A phenylalanine on a helix of the target, an Actinomycetes protein with a resolvase/invertase-type recombinase catalytic domain, marked the binding site. Around it lay nonpolar side chains, with two arginines toward one end and a loop aspartate toward the other.

The target sequence was: MTSIVGYARVSTREQNPAAQEAELRAAGAMRVFVDRGESSRVRDRPQWIACLDYLREGDTLVVRRLDRIAGSEKMAIETINDLAERGVNIRSLSEPDIDTTTPMGRALFGIVAVFAQLRVDRG

The starting minibinder, 78 residues long, was: SELSDEELFRLMLKWYPQVIRLGRQRKRAGARPLSEDELRDELIRRFGIEDNPQARELLEELIPELYAVYRAAYAEAQ

A model of the two together, with the target as the first chain:
Amino acid sequence: MTSIVGYARVSTREQNPAAQEAELRAAGAMRVFVDRGESSRVRDRPQWIACLDYLREGDTLVVRRLDRIAGSEKMAIETINDLAERGVNIRSLSEPDIDTTTPMGRALFGIVAVFAQLRVDRG
Amino acid sequence: SELSDEELFRLMLKWYPQVIRLGRQRKRAGARPLSEDELRDELIRRFGIEDNPQARELLEELIPELYAVYRAAYAEAQ
């Protein structure tokens, strides 16, 4: 049995903080983890840590946009690769072609891995 | 002009869905698939990176992977 799990990050200034959660639940998320605040740093995202601990192989993580799980290029690469290693799919509602649950969409993992290697080689 | 690592990553993430869309559109039009060189040239034009050596270099390194996705999208389209 696979689960759809949502993750949201909302600004403390957000006028409708429940909107992101509602979108994720409408997309089928049975559990939604919500962080509040402006910082994307891991130490400032306790619900992201809890979300990663909750996820199991075969699950699908749903976010509104990919930038909800990463505030920097480095963090995004690390997160996507970690999901790939865990066997966890990712799907973005606002970026519908970002959906690793499809065979074509799984190519995203490979493309991100190539990108990451190219940036290391430039270092 | 030089792009930051973040800007290059975002550009790469835009190329990915674009090659899927191009593959599907090309198949639906009844046209033969683009070659890898033609896809590269189309992405250069579409994303306006003719004068951005850094972006062009990244595309050159990623085009084999992007082309594989393009061809898969073409093949899967009705």

Its first and third helices faced the target. All structures and binding effects were computed, and none has been checked by experiment.

The first mutant, combining E6D, L8E and E61A, was predicted to bind far worse than the start. The original side chains had rested against the target: Glu6 on Ser72 and Glu73, Leu8 on Phe115, and Glu61 on Leu118. The mutant had no reliable binding position, and no single edit could be blamed.

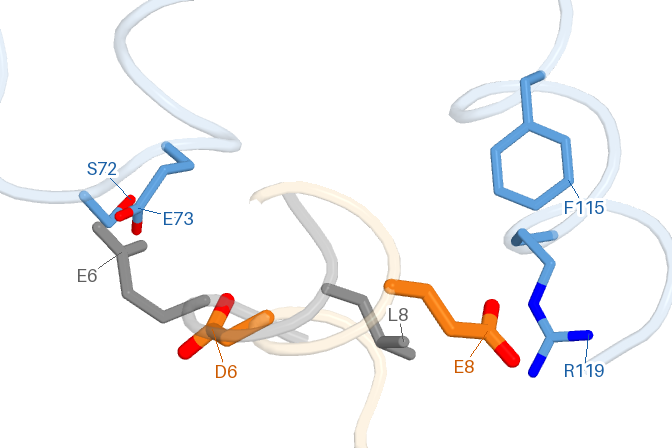
E6D and L8E beside target Ser72, Glu73, Phe115 and Arg119, with old side chains gray, new ones orange and target residues blue. Here and below, any dashes link polar atoms that lie close in one sampled model; the text counts only contacts that most of the models share.

With D5P, L8E and I44M together, predicted affinity fell steeply. Binder Asp5 had formed a salt bridge with target Arg119, whereas binder Ile44 had made no lasting contact. The mutant's placement was too uncertain to reveal new contacts.

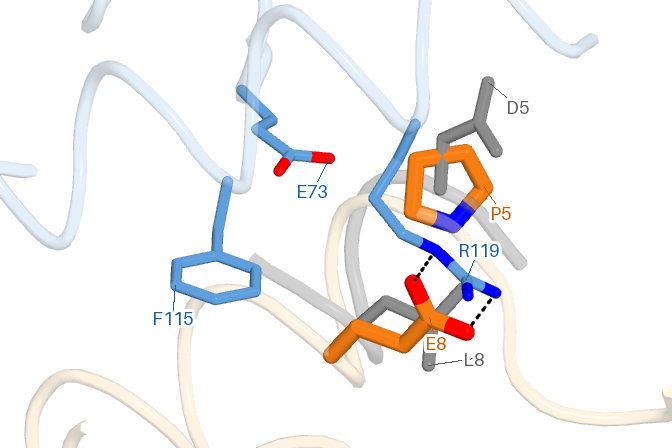
D5P and L8E near target Glu73, Phe115 and Arg119.

L8E alone weakened the modelled interaction. Leucine had offered target Phe115 a nonpolar surface, and with glutamate no dependable complex emerged. The cost of burying a negative charge against the ring was a likely cause.

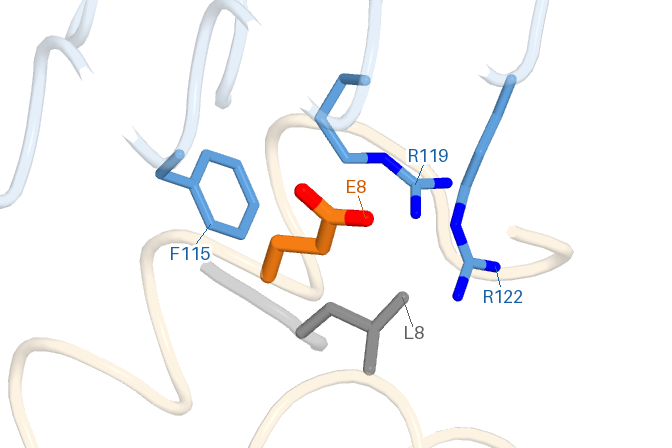
L8E, overlaid on the earlier design's pose, near target Phe115, Arg119 and Arg122.

D5P by itself was expected to hurt binding greatly. Proline cannot pair with target Arg119, and it may also have disturbed the beginning of the binder's first helix. With no trustworthy pose, these explanations could not be separated.

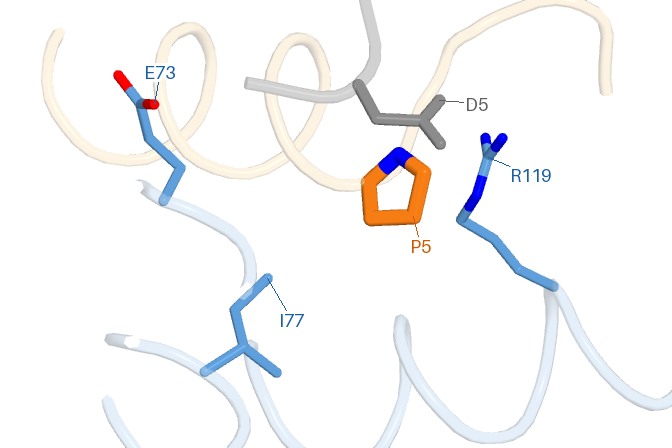
D5P alongside target Glu73, Ile77 and Arg119.

Predicted affinity rose sharply with E2D, P17L and Q25E, and this mutant became the best design so far. Binder positions 2 and 25 made no stable target contact before or after. Leu17 lay against target Asp97, as proline had, while binder Tyr16 gained a contact with target Ile98. Removing a mid-helix proline plausibly seated the helix better against the target loop, though P17L was not tested alone. All three edits were carried forward.

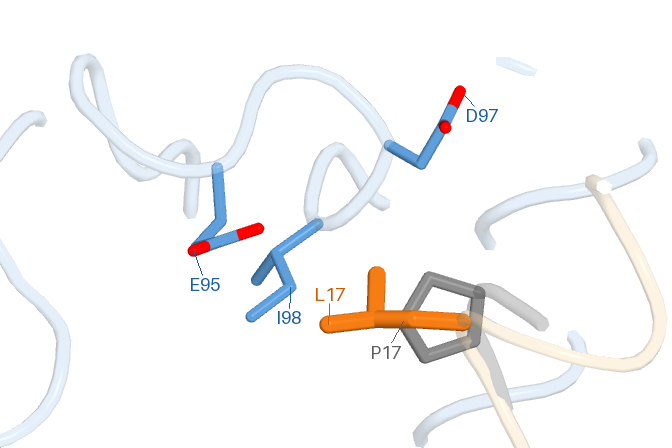
P17L beside target Glu95, Asp97 and Ile98.

On this new background, L17P, E57R and A73I made the modelled interaction much weaker. The edits restored the proline, reversed a charge paired with target Arg122, and enlarged an alanine that had grazed target Met104. Helix disruption was a reasonable suspicion, but the binder could not be placed reliably.

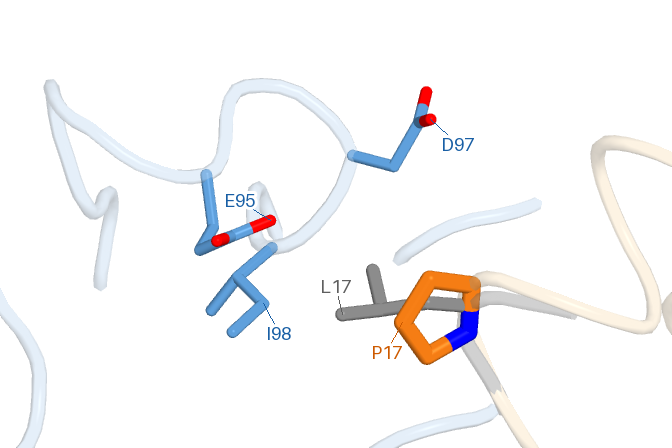
L17P, superimposed on the earlier design's pose, with target Glu95, Asp97 and Ile98.

The mutant carrying L8Q, Y16M and E65F was predicted to bind far more weakly. Binder Tyr16 had hydrogen-bonded to the backbone of target Asp97 and nestled against Ile98, Leu108 and Ile111, a dual role that methionine is ill suited to fill. Binder Leu8 and Glu65 had touched target Phe115 and Ile111, respectively, so any of the edits could have contributed. No clear binding mode remained.

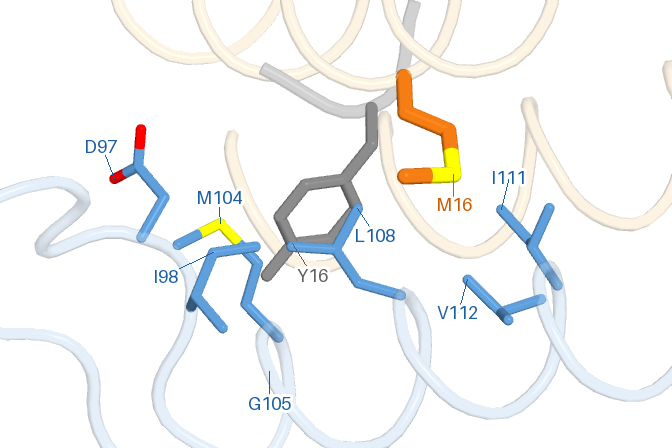
Y16M among target Asp97, Ile98, Met104, Leu108 and Ile111.

E6D left predicted affinity about the same and was not kept. The shorter acid still lay against target Glu73 and formed a hydrogen bond to its backbone, so either length apparently suited this spot.

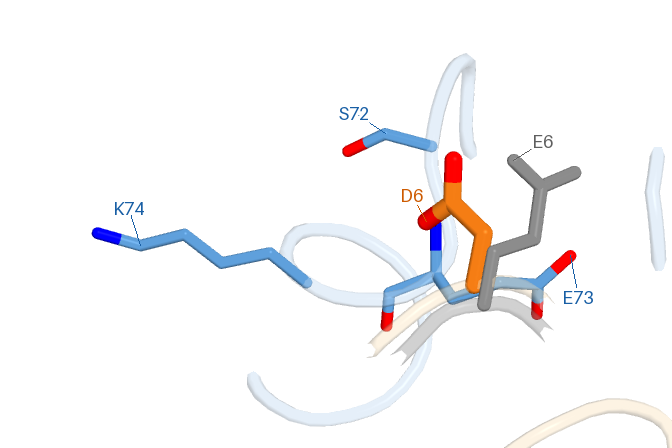
E6D next to target Ser72, Glu73 and Lys74.

Y16R caused a large drop in predicted affinity. It gave no convincing complex, probably because a flexible, charged side chain fitted poorly where the tyrosine ring had met target Ile98, Leu108 and Ile111. The nearby negative charge of target Asp97 did not appear to compensate.

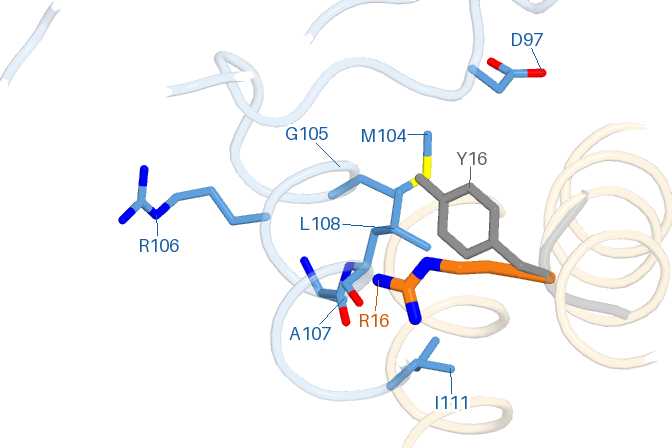
Y16R, laid onto the earlier design's pose, near target Asp97, Met104, Leu108 and Ile111.

The single mutant E57R was predicted to bind about as well as the best design so far, and was not adopted. The salt bridge to target Arg122 disappeared, while binder Asp5 gained packing against target Arg119. That bridge therefore seemed dispensable, which shifted suspicion in the earlier triple mutant toward L17P or A73I.

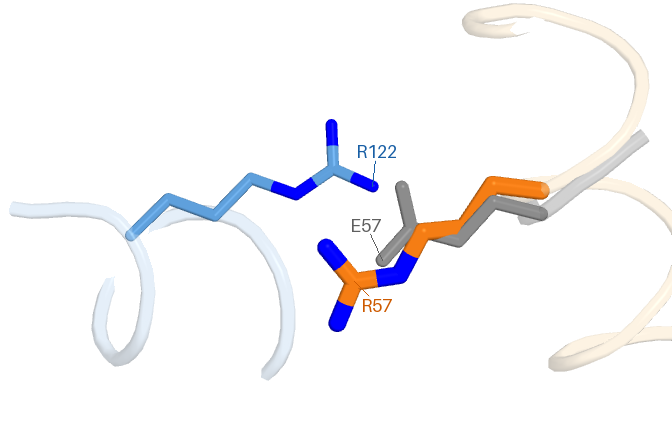
E57R with target Arg122.

Together, E6P, Y16T and E57K were expected to hurt binding severely. Binder Thr16 still touched target Leu108 and Ile111 but no longer reached Asp97 or Ile98. Binder Pro6 only brushed target Glu73, and Lys57 put a positive charge near target Arg122. Elsewhere, binder Leu62 and Val69 gained contacts and Ala72 lost its hold on target Met104. Losing tyrosine's link to the loop was a plausible cause, consistent with the other edits at position 16, but it was not isolated here.

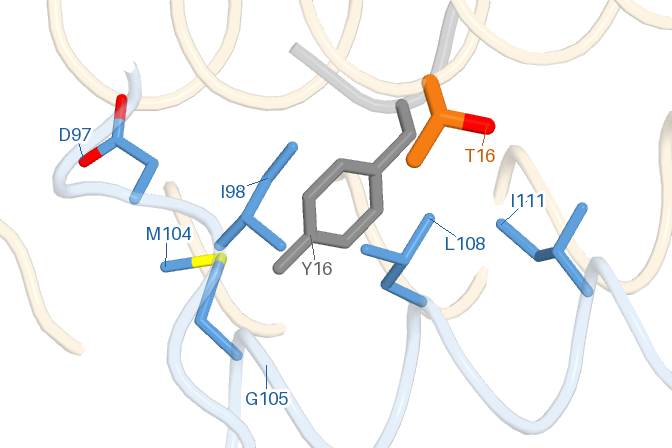
Y16T amid target Asp97, Ile98, Leu108 and Ile111.

The modelled interaction became far weaker with I20D, L58I and A72L. Binder Ile20 and Ala72 had both adjoined target Met104, and Leu58 had leaned on target Phe115. Aspartate at position 20 might have repelled target Asp97, another partner of Ile20, while the other edits changed side-chain shape or size. The pose was too doubtful to decide among these causes.

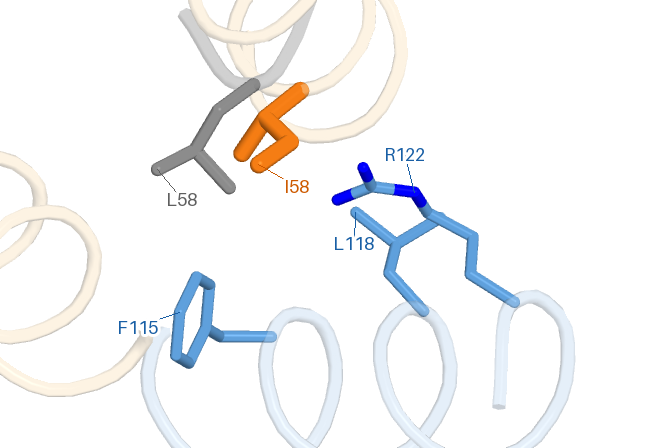
L58I near target Phe115, Leu118 and Arg122.

R24A lowered predicted affinity. It removed the salt bridge to target Asp97, and binder Tyr16 also lost contact with target Ile98. Unlike the bridge from position 57, this one seemed to matter, perhaps by holding the first helix against the loop.

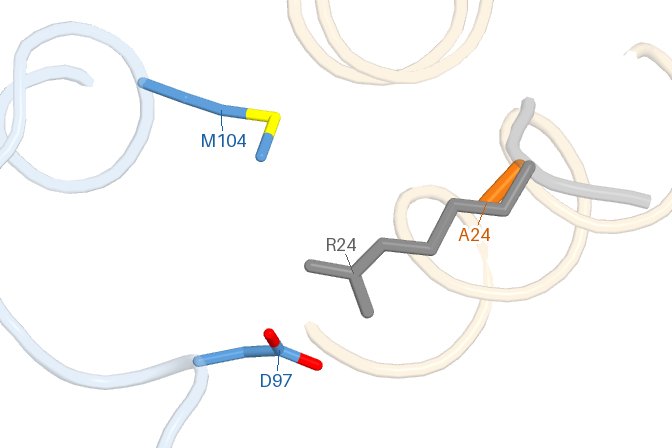
R24A beside target Asp97 and Met104.

The L17I mutant was predicted to bind worse. Isoleucine touched target Ile98 instead of Asp97; binder Ala73 gained packing on target Met104, and binder Glu57 lost its packing against target Arg122. These exchanges did not clearly explain the result, but isoleucine branches next to the backbone and may have suited the helix less well than leucine.

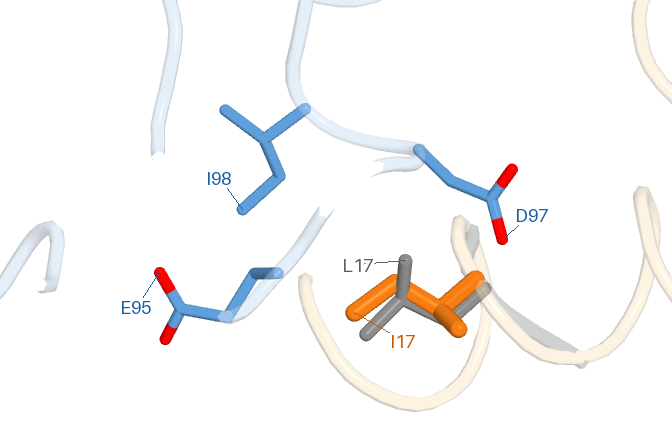
L17I with target Glu95, Asp97 and Ile98.

With M12R, predicted affinity fell a long way. Methionine had lain against target Ile111 and Phe115, where arginine's charge would probably have been costly to bury. No well-defined complex was obtained.

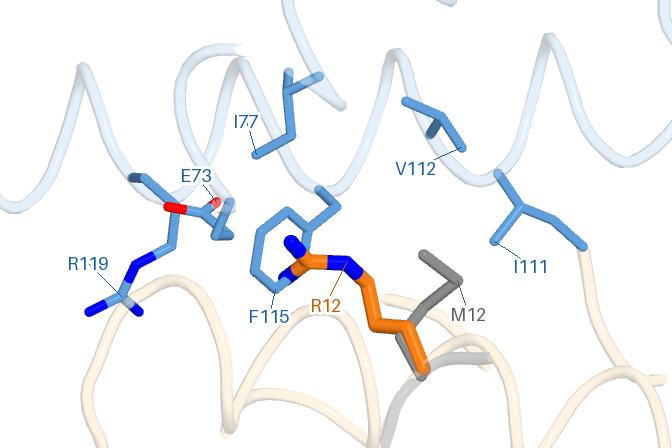
M12R, overlaid on the earlier design's pose, near target Ile77, Ile111, Val112 and Phe115.

Combining E6V, F9R and A72L weakened the modelled interaction. Binder Arg9 retained contact with target Ile77 and Phe115 and reached Lys74, but lost Glu73 and Ala76. Val6 scarcely met the target, Leu72 stayed against target Met104, and binder Leu13 parted from target Leu66. A new salt bridge from binder Arg10 to target Glu73 apparently did not offset the lost packing, though the edits' separate shares were unknown.

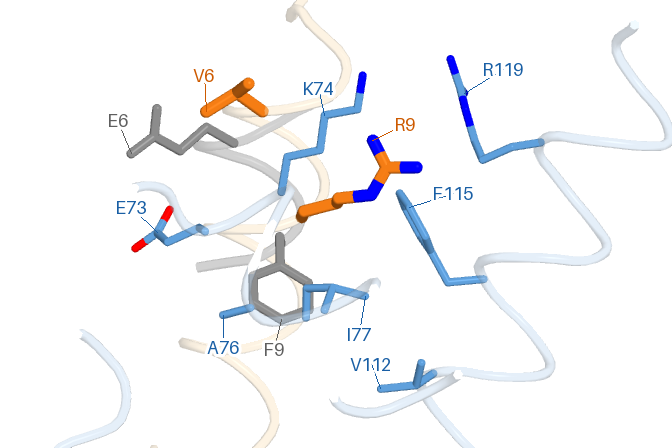
F9R and E6V near target Glu73, Lys74, Ala76, Ile77 and Phe115.

The E65K mutant was predicted to bind more tightly and became the best design so far. Glutamate had touched only target Ile111, whereas lysine lay across Gly110, Ile111 and Val114. Binder Val69 also gained contact with target Met104, although Glu57 lost packing against target Arg122. Since lysine formed no salt bridge with the target, its longer hydrocarbon stem was the likelier source of the gain.

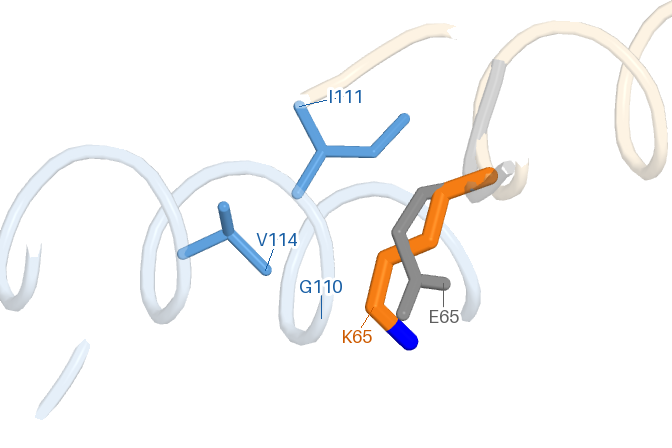
E65K alongside target Gly110, Ile111 and Val114.

Adding Q54S to that design made no appreciable difference to predicted binding, and the edit was dropped. Neither side chain engaged the target consistently, and a new contact between binder Met12 and target Val112 brought no evident benefit.

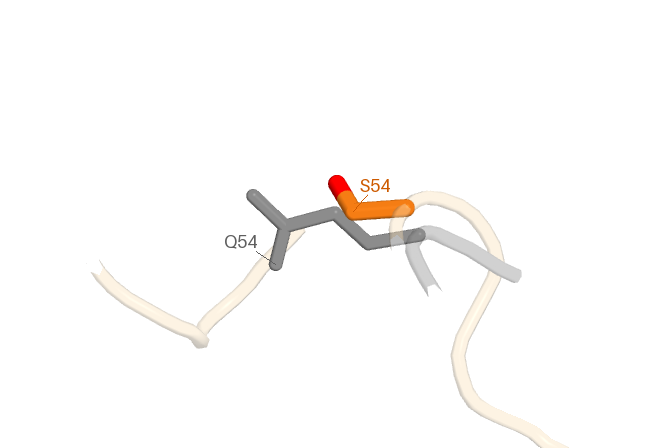
Q54S, with no target residue close enough to be drawn.

The best design overall carried E2D, P17L, Q25E and E65K, and was predicted to bind far better than the start, with a confidently modelled interface.

Its sequence was: SDLSDEELFRLMLKWYLQVIRLGRERKRAGARPLSEDELRDELIRRFGIEDNPQARELLEELIPKLYAVYRAAYAEAQ

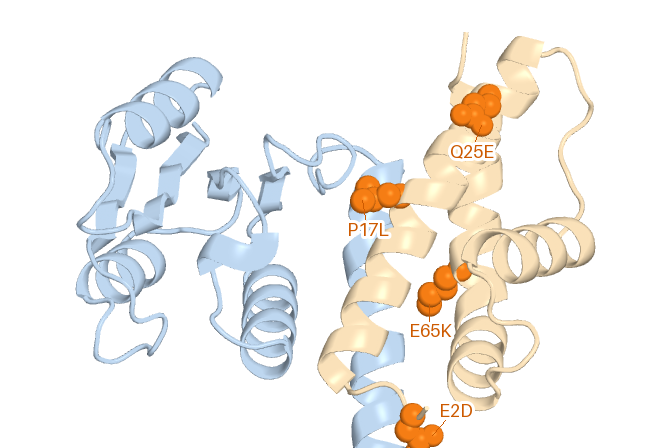
The whole final complex, with the target pale blue, the binder pale orange and side chains that differ from the start shown as orange spheres.

The predictions favored a binder that covered target Phe115 and Ile111 with nonpolar side chains. Single edits supported binder Leu8 and Met12, while the evidence for Phe9 and Leu58 came from contacts and combined edits. At the target's Asp97 loop, they favored binder Tyr16 for its ring and hydrogen bond, Arg24 for its salt bridge, and a helix-friendly Leu17, with nonpolar Ile20 probably contributing. Binder Asp5 suited the target arginines, and a long Lys65 suited the surface from target Gly110 to Val114. Binder positions 6, 54 and 57 tolerated the single edits tried. The predictions argued against glutamate at 8, arginine at 12 or 16, isoleucine at 17, and proline at 5 and probably at 17.